The target is Luciferase-like domain-containing protein.

Target sequence: MTTRERARAKANTQQMAQYTELWIVGHPADVAALVHTASRSGLLAYVSPPASMGGDDPRIRRYLRLRAHRTR

Starting nanobody sequence: EVQLVESGGGVVQPGGSLRLSCAASGFTISDYSMYWYRQAAGIERELIASIDSRGSIKYVDSVKGRFTISRDNSENTMYLQMNSLRAEDTGLYYCAKPKLEIWIGPPPVEIIILVWGQGTLVTVSS

All structures and outcomes here are computed rather than measured, with each effect judged by comparing predicted interfaces.

## Step 1: Position 99

In CDR3, the binder's K99 lies against the target's helix residue D30 and forms a salt bridge with it. What does K to G at position 99 do?

Prediction: The variant is predicted to bind much more weakly, so the starting sequence remains the working design. No reliable pose emerges. Glycine has neither the charge nor the long side chain, and probably leaves D30 without a partner.

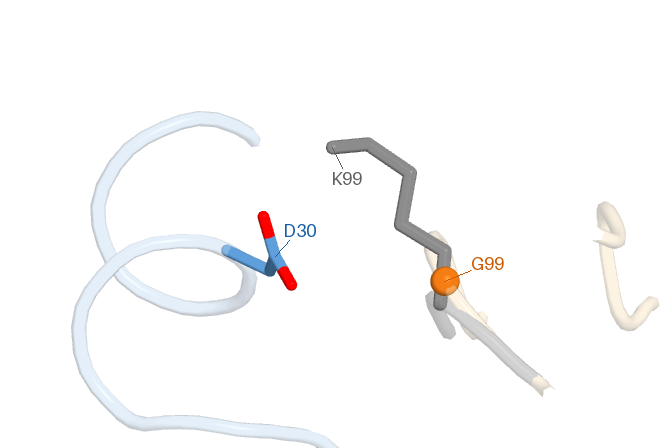
K to G at position 99, with the old side chain in gray, the new residue in orange and the target's D30 in blue. The close-ups each come from a single predicted structure, whose polar contacts are dashed; the text follows the consensus of the predictions, so the two can differ.

## Step 2: Position 100

The binder's L100 rests on the target's helical D30, V31 and L34. How does L to W at position 100 fare?

Prediction: The modelled interface deteriorates sharply, and leucine stays. The binder cannot be placed with confidence; tryptophan's double ring may be too bulky for this patch.

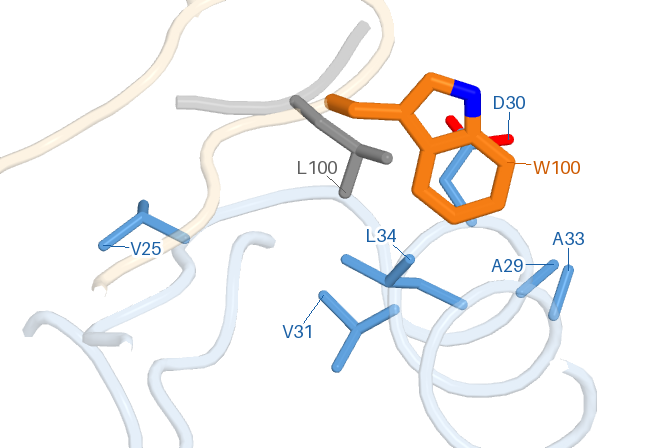
L to W at position 100, near the target's D30, V31 and L34.

## Step 3: Position 100

What if the leucine meeting the target's D30, V31 and L34 is instead mutated L to Y at position 100?

Prediction: This variant is predicted to bind far worse than the working design and is dropped. Its pose is uncertain, but a rigid ring with a polar tip plausibly suits V31 and L34 poorly.

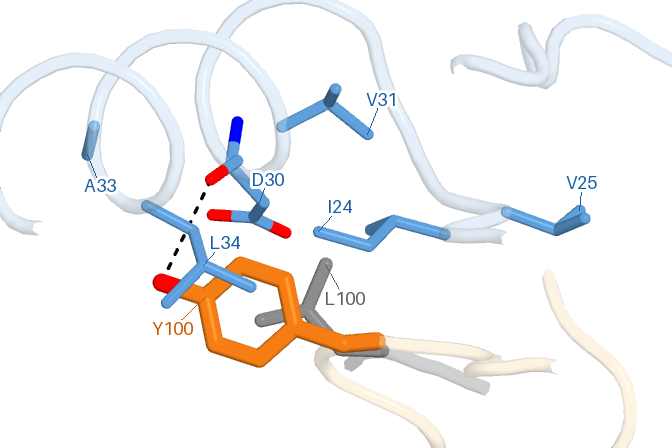
L to Y at position 100, with the target's I24, D30, V31 and L34.

## Step 4: Position 102

The binder's I102 sits against L22 and I24 on a target strand. What follows from I to Y at position 102?

Prediction: The modelled interaction gets weaker, so isoleucine is kept. There is no dependable pose to inspect, though these hydrophobic neighbours may prefer a compact, nonpolar partner.

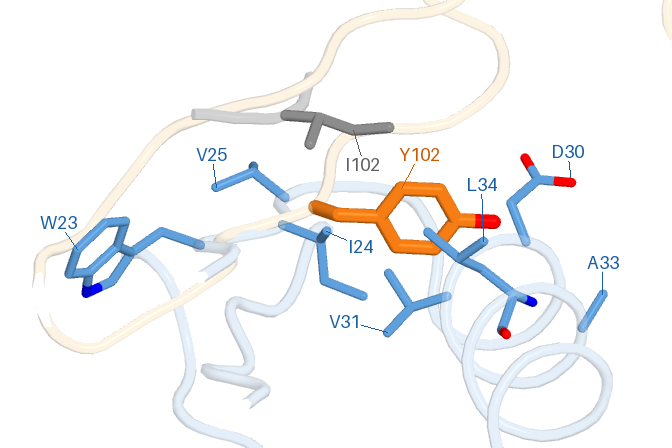
I to Y at position 102, with target residues including I24 and L34.

## Step 5: Position 101

The binder's E101 makes a backbone hydrogen bond with the target's V25 and a salt bridge with its R59. What is the effect of E to K at position 101?

Prediction: The mutant is predicted to bind more weakly and is set aside. Its placement is unresolved. Reversing the charge likely turns attraction to R59 into repulsion.

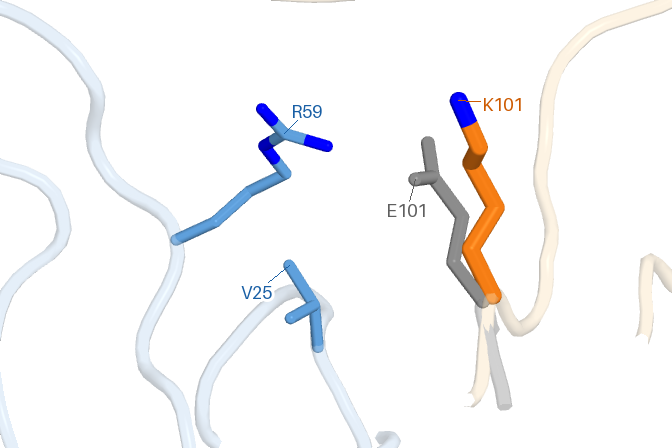
E to K at position 101, beside the target's V25 and R59.

## Step 6: Position 105

The backbone of the binder's G105 hydrogen-bonds to that of the target's strand residue E21. What happens with G to F at position 105?

Prediction: The modelled interface improves, and this variant becomes the working design. The E21 bond persists, while the binder's I102 loses contact with the target's I24. The ring gains no steady partner, so the contacts do not explain the gain. Replacing flexible glycine may help hold the backbone in an extended shape.

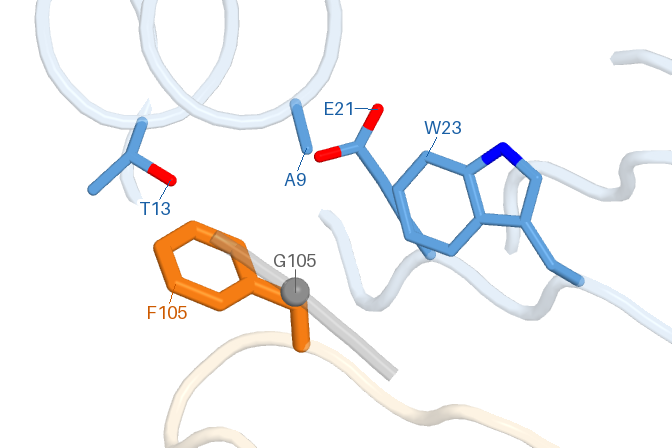
G to F at position 105, with the target's A9, T13, E21 and W23.

## Step 7: Position 104

The binder's I104 only grazes the target's T20, E21 and L22. What comes of I to R at position 104?

Prediction: The modelled interaction becomes much weaker, and I104 stays. No trustworthy pose results, and such light contacts hardly explain the loss. Branched isoleucine may support the strand-like shape that lets its neighbours pair with the target.

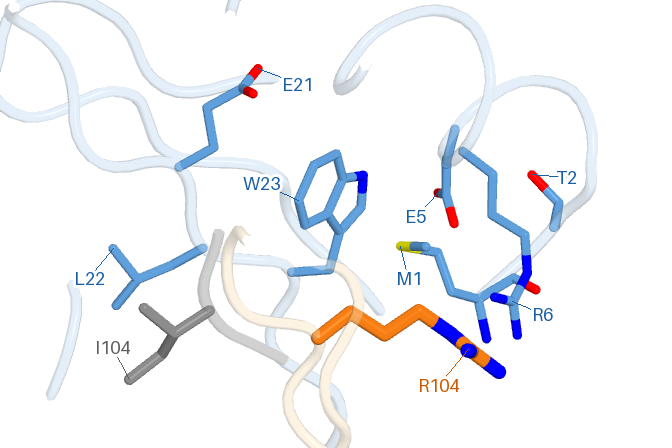
I to R at position 104, with target residues including R6, E21 and L22.

## Step 8: Position 52

In CDR2, the binder's D52 has no lasting contact with the target. Does D to S at position 52 matter?

Prediction: The variant is predicted to bind about as well as the working design and is not adopted. Serine also finds no regular partner, which may be why removing the charge matters little.

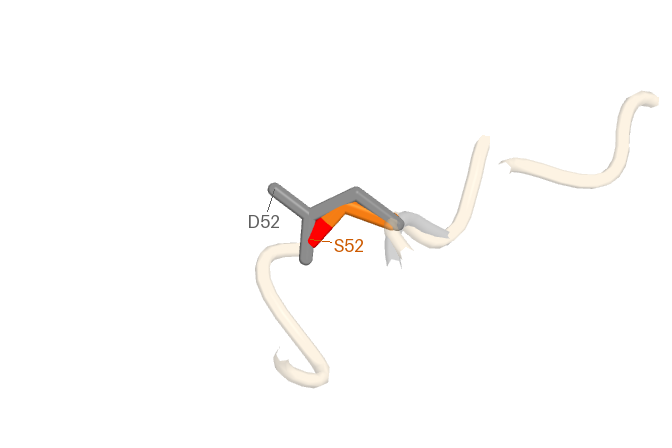
D to S at position 52, with no target residue near enough to draw.

## Step 9: Position 100

In the working design, L100 touches the target's D30 and V31. How does L to F at position 100 compare?

Prediction: The binder is predicted to bind worse, so leucine remains. Phenylalanine reaches the target's I24 and L34 as well as D30 and V31, while the binder's I102 trades L34 for I24. The ring may crowd its neighbour out of a better fit, so touching more residues need not help.

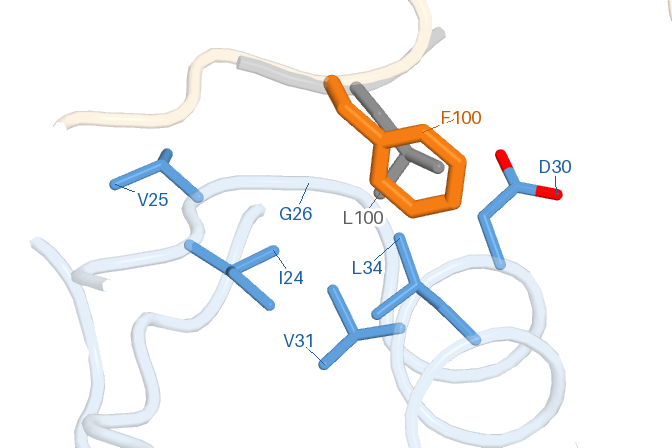
L to F at position 100, among the target's I24, D30, V31 and L34.

## Step 10: Position 99

The working design's K99 leans on the target's D30. What does K to F at position 99 bring?

Prediction: The modelled interface deteriorates greatly, and the mutation is discarded. The complex has no clear arrangement. An uncharged ring is presumably a poor substitute for lysine beside an acidic residue.

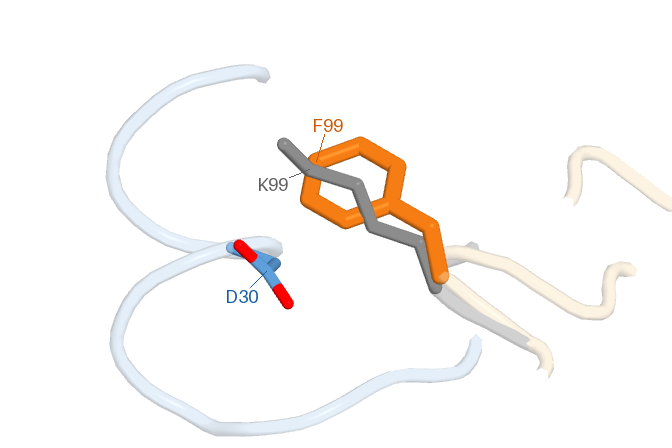
K to F at position 99, next to the target's D30.

## Step 11: Position 99

How does the same lysine's contact with the target's D30 respond to K to H at position 99?

Prediction: With histidine, the nanobody is predicted to bind far more weakly, so K99 is retained. No convincing pose appears. Histidine is polar, but shorter and mostly neutral, and probably cannot engage D30 as lysine does.

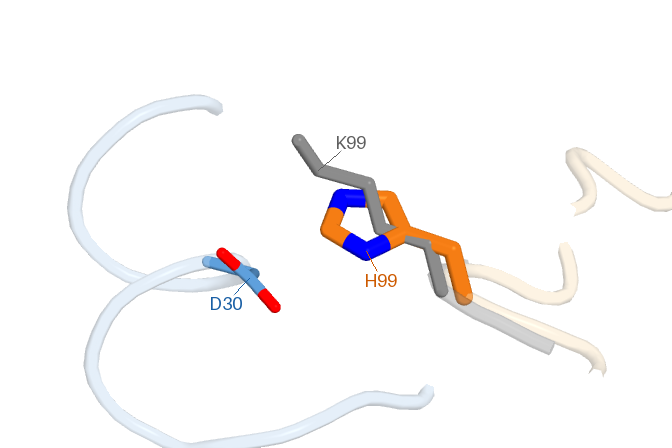
K to H at position 99, shown with the target's D30.

## Step 12: Position 105

The binder's F105 holds the target's E21 through a backbone hydrogen bond. What results from F to Y at position 105?

Prediction: The modelled interaction is essentially unchanged, and the working design keeps phenylalanine. Tyrosine preserves the E21 bond and also settles against the target's K10 and W23. Those extra contacts bring no clear benefit, which fits the idea that backbone shape matters most here.

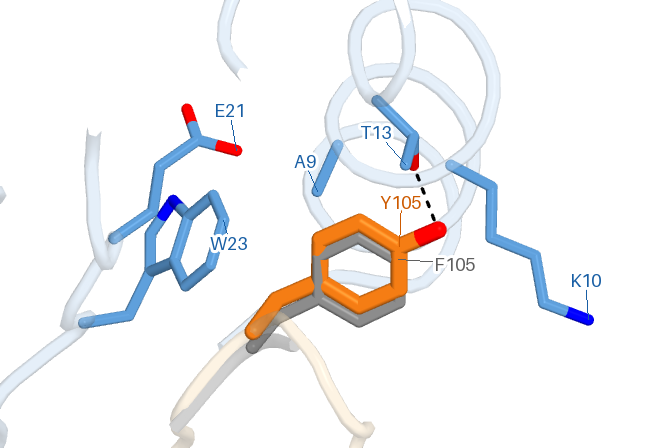
F to Y at position 105, near the target's K10, E21 and W23.

## Step 13: Position 101

The binder's E101 still pairs with the target's V25 backbone and R59 side chain. What about E to V at position 101?

Prediction: This variant is predicted to bind worse, leaving glutamate in place. The binder shifts, and valine makes no consistent target contact. As with lysine, the negative charge is gone, suggesting that the R59 salt bridge helps keep the backbones aligned.

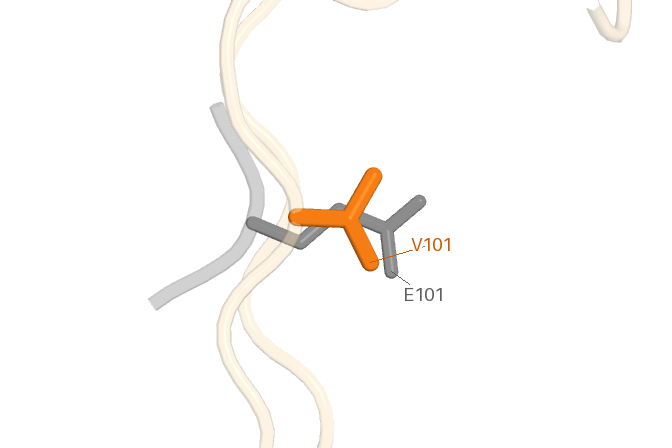
E to V at position 101, with no target residue within drawing range.

## Step 14: Position 102

The working design's I102 nestles against the target's L22 and L34. Where does I to M at position 102 lead?

Prediction: The modelled interaction gets far weaker, and isoleucine stays. The binder adopts a different pose, in which methionine has no stable hold on the target. Taken with the tyrosine result, this suggests that the site needs isoleucine's short, branched shape as well as its hydrophobicity.

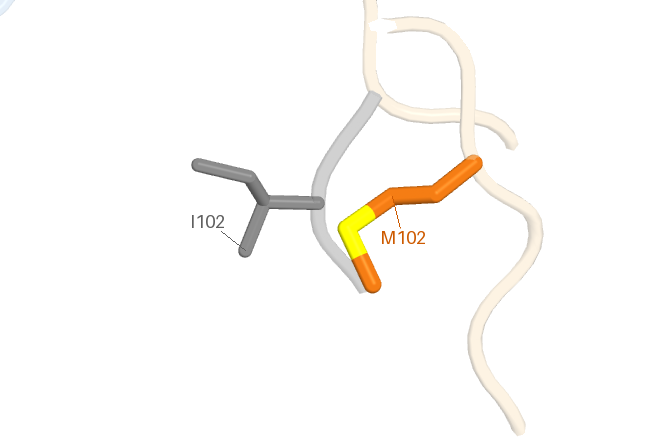
I to M at position 102, with no target residue close enough to show.

## Step 15: Position 104

The binder's I104 brushes the target strand at T20, E21 and L22. How does I to Y at position 104 turn out?

Prediction: The mutant is predicted to bind much worse and is not carried forward. Its pose is too uncertain to reveal a cause. Tyrosine and arginine are both larger and more polar than isoleucine, and either may disturb the shape of CDR3.

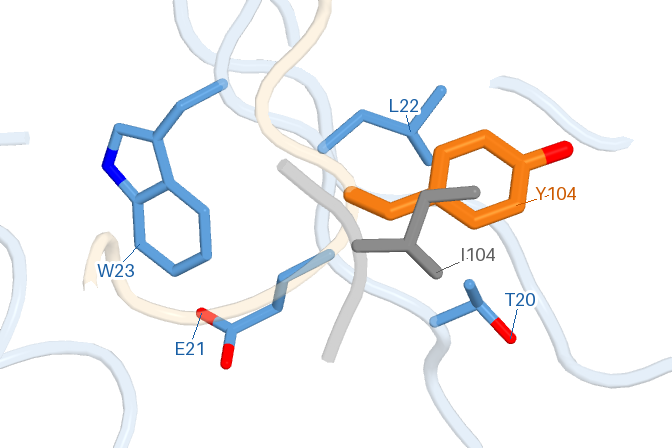
I to Y at position 104, alongside the target's T20, E21, L22 and W23.

## Step 16: Position 105

The binder's F105 is joined backbone to backbone with the target's E21. What does F to P at position 105 do?

Prediction: The modelled interface deteriorates severely, so F105 remains. The binder has no well-defined placement. Unlike glycine, phenylalanine and tyrosine, proline lacks a backbone NH and tends to interrupt strands, so it likely disrupts the pairing with E21.

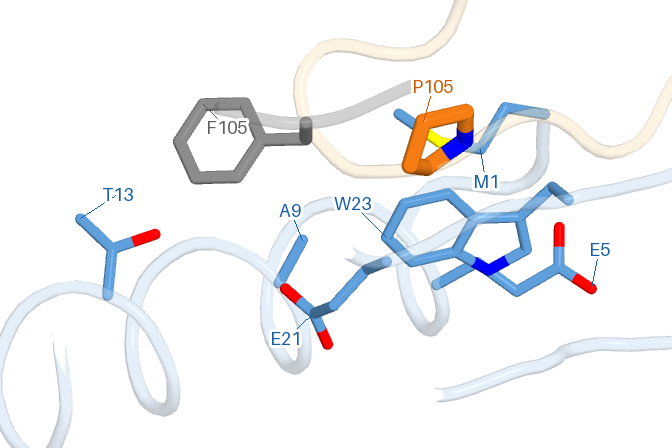
F to P at position 105, with target residues including E21 and W23.

## Step 17: Position 99

The binder's K99 rests against the target's D30. What is the outcome of K to L at position 99?

Prediction: The leucine variant is predicted to bind much more weakly, and lysine is kept. Its contacts cannot be read reliably. Glycine, phenylalanine, histidine and leucine all lack lysine's long, positively charged side chain, which is probably what this site requires.

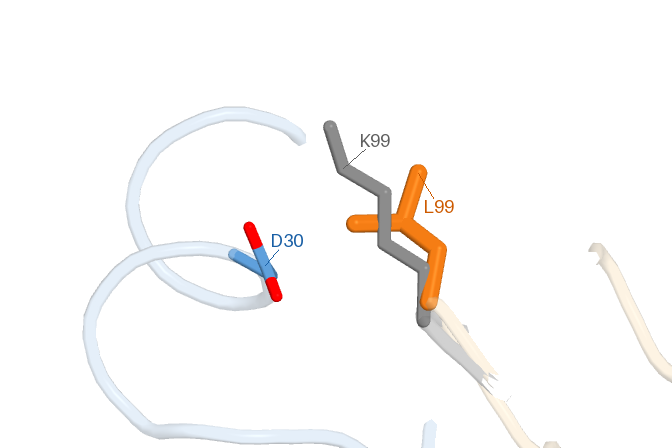
K to L at position 99, beside the target's D30.

## Step 18: Position 53

The binder's S53, in CDR2, makes no persistent contact with the target. What happens with S to R at position 53?

Prediction: The nanobody is predicted to bind much more tightly, and the mutation joins the working design. R53 forms salt bridges with the target's loop residues D56 and D57, hydrogen-bonds to the D56 backbone and lies against D57. The binder's Y32 also comes to rest on the target's P58. Arginine's length and charge likely let it grip an acidic loop that serine cannot reach.

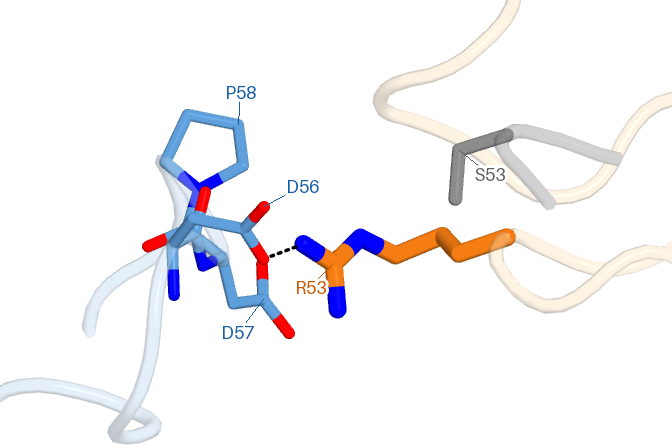
S to R at position 53, with the target's D56, D57 and P58.

## What this target wants

The best design overall combines G to F at position 105 with S to R at position 53, and is predicted to bind far better than the start.

Final sequence: EVQLVESGGGVVQPGGSLRLSCAASGFTISDYSMYWYRQAAGIERELIASIDRRGSIKYVDSVKGRFTISRDNSENTMYLQMNSLRAEDTGLYYCAKPKLEIWIFPPPVEIIILVWGQGTLVTVSS

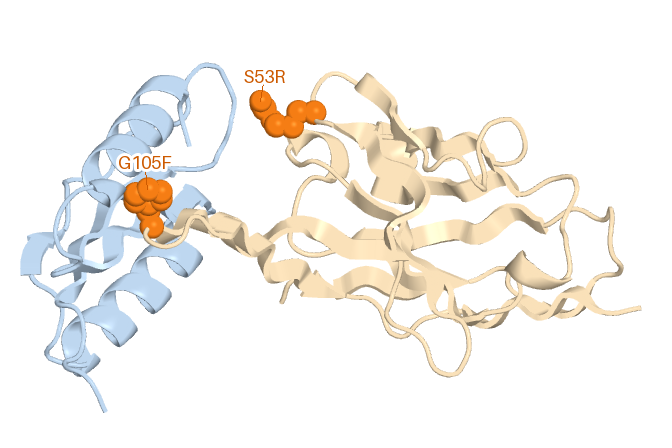
The whole final complex, with the target in pale blue, the binder in pale orange and the side chains that differ from the start as orange spheres.

The predictions favor a CDR3 that runs along the target's strand, with the binder's E101, W103 and F105 making backbone hydrogen bonds to the target's V25, W23 and E21, respectively. W103 also lies against W23, though no mutation tests it.

Along this stretch of the binder, they favor lysine at 99 beside the target's D30, leucine at 100 against its helix, and glutamate at 101 opposite its R59. Isoleucine is preferred at 102, against the target's L22 and L34, and at 104 despite its light contact. Phenylalanine and tyrosine serve about equally at 105.

Beyond CDR3, they favor arginine at 53 for the target's acidic D56 and D57. The binder's CDR1 residues D31 and Y32 meet the same loop at P58, with Y32 also touching R59. Binder position 52 accepts either aspartate or serine.

The predictions argue against giving up the charges at 99 and 101, placing aromatic rings at 100, replacing the isoleucines at 102 and 104 with longer or bulkier side chains, and putting proline at 105.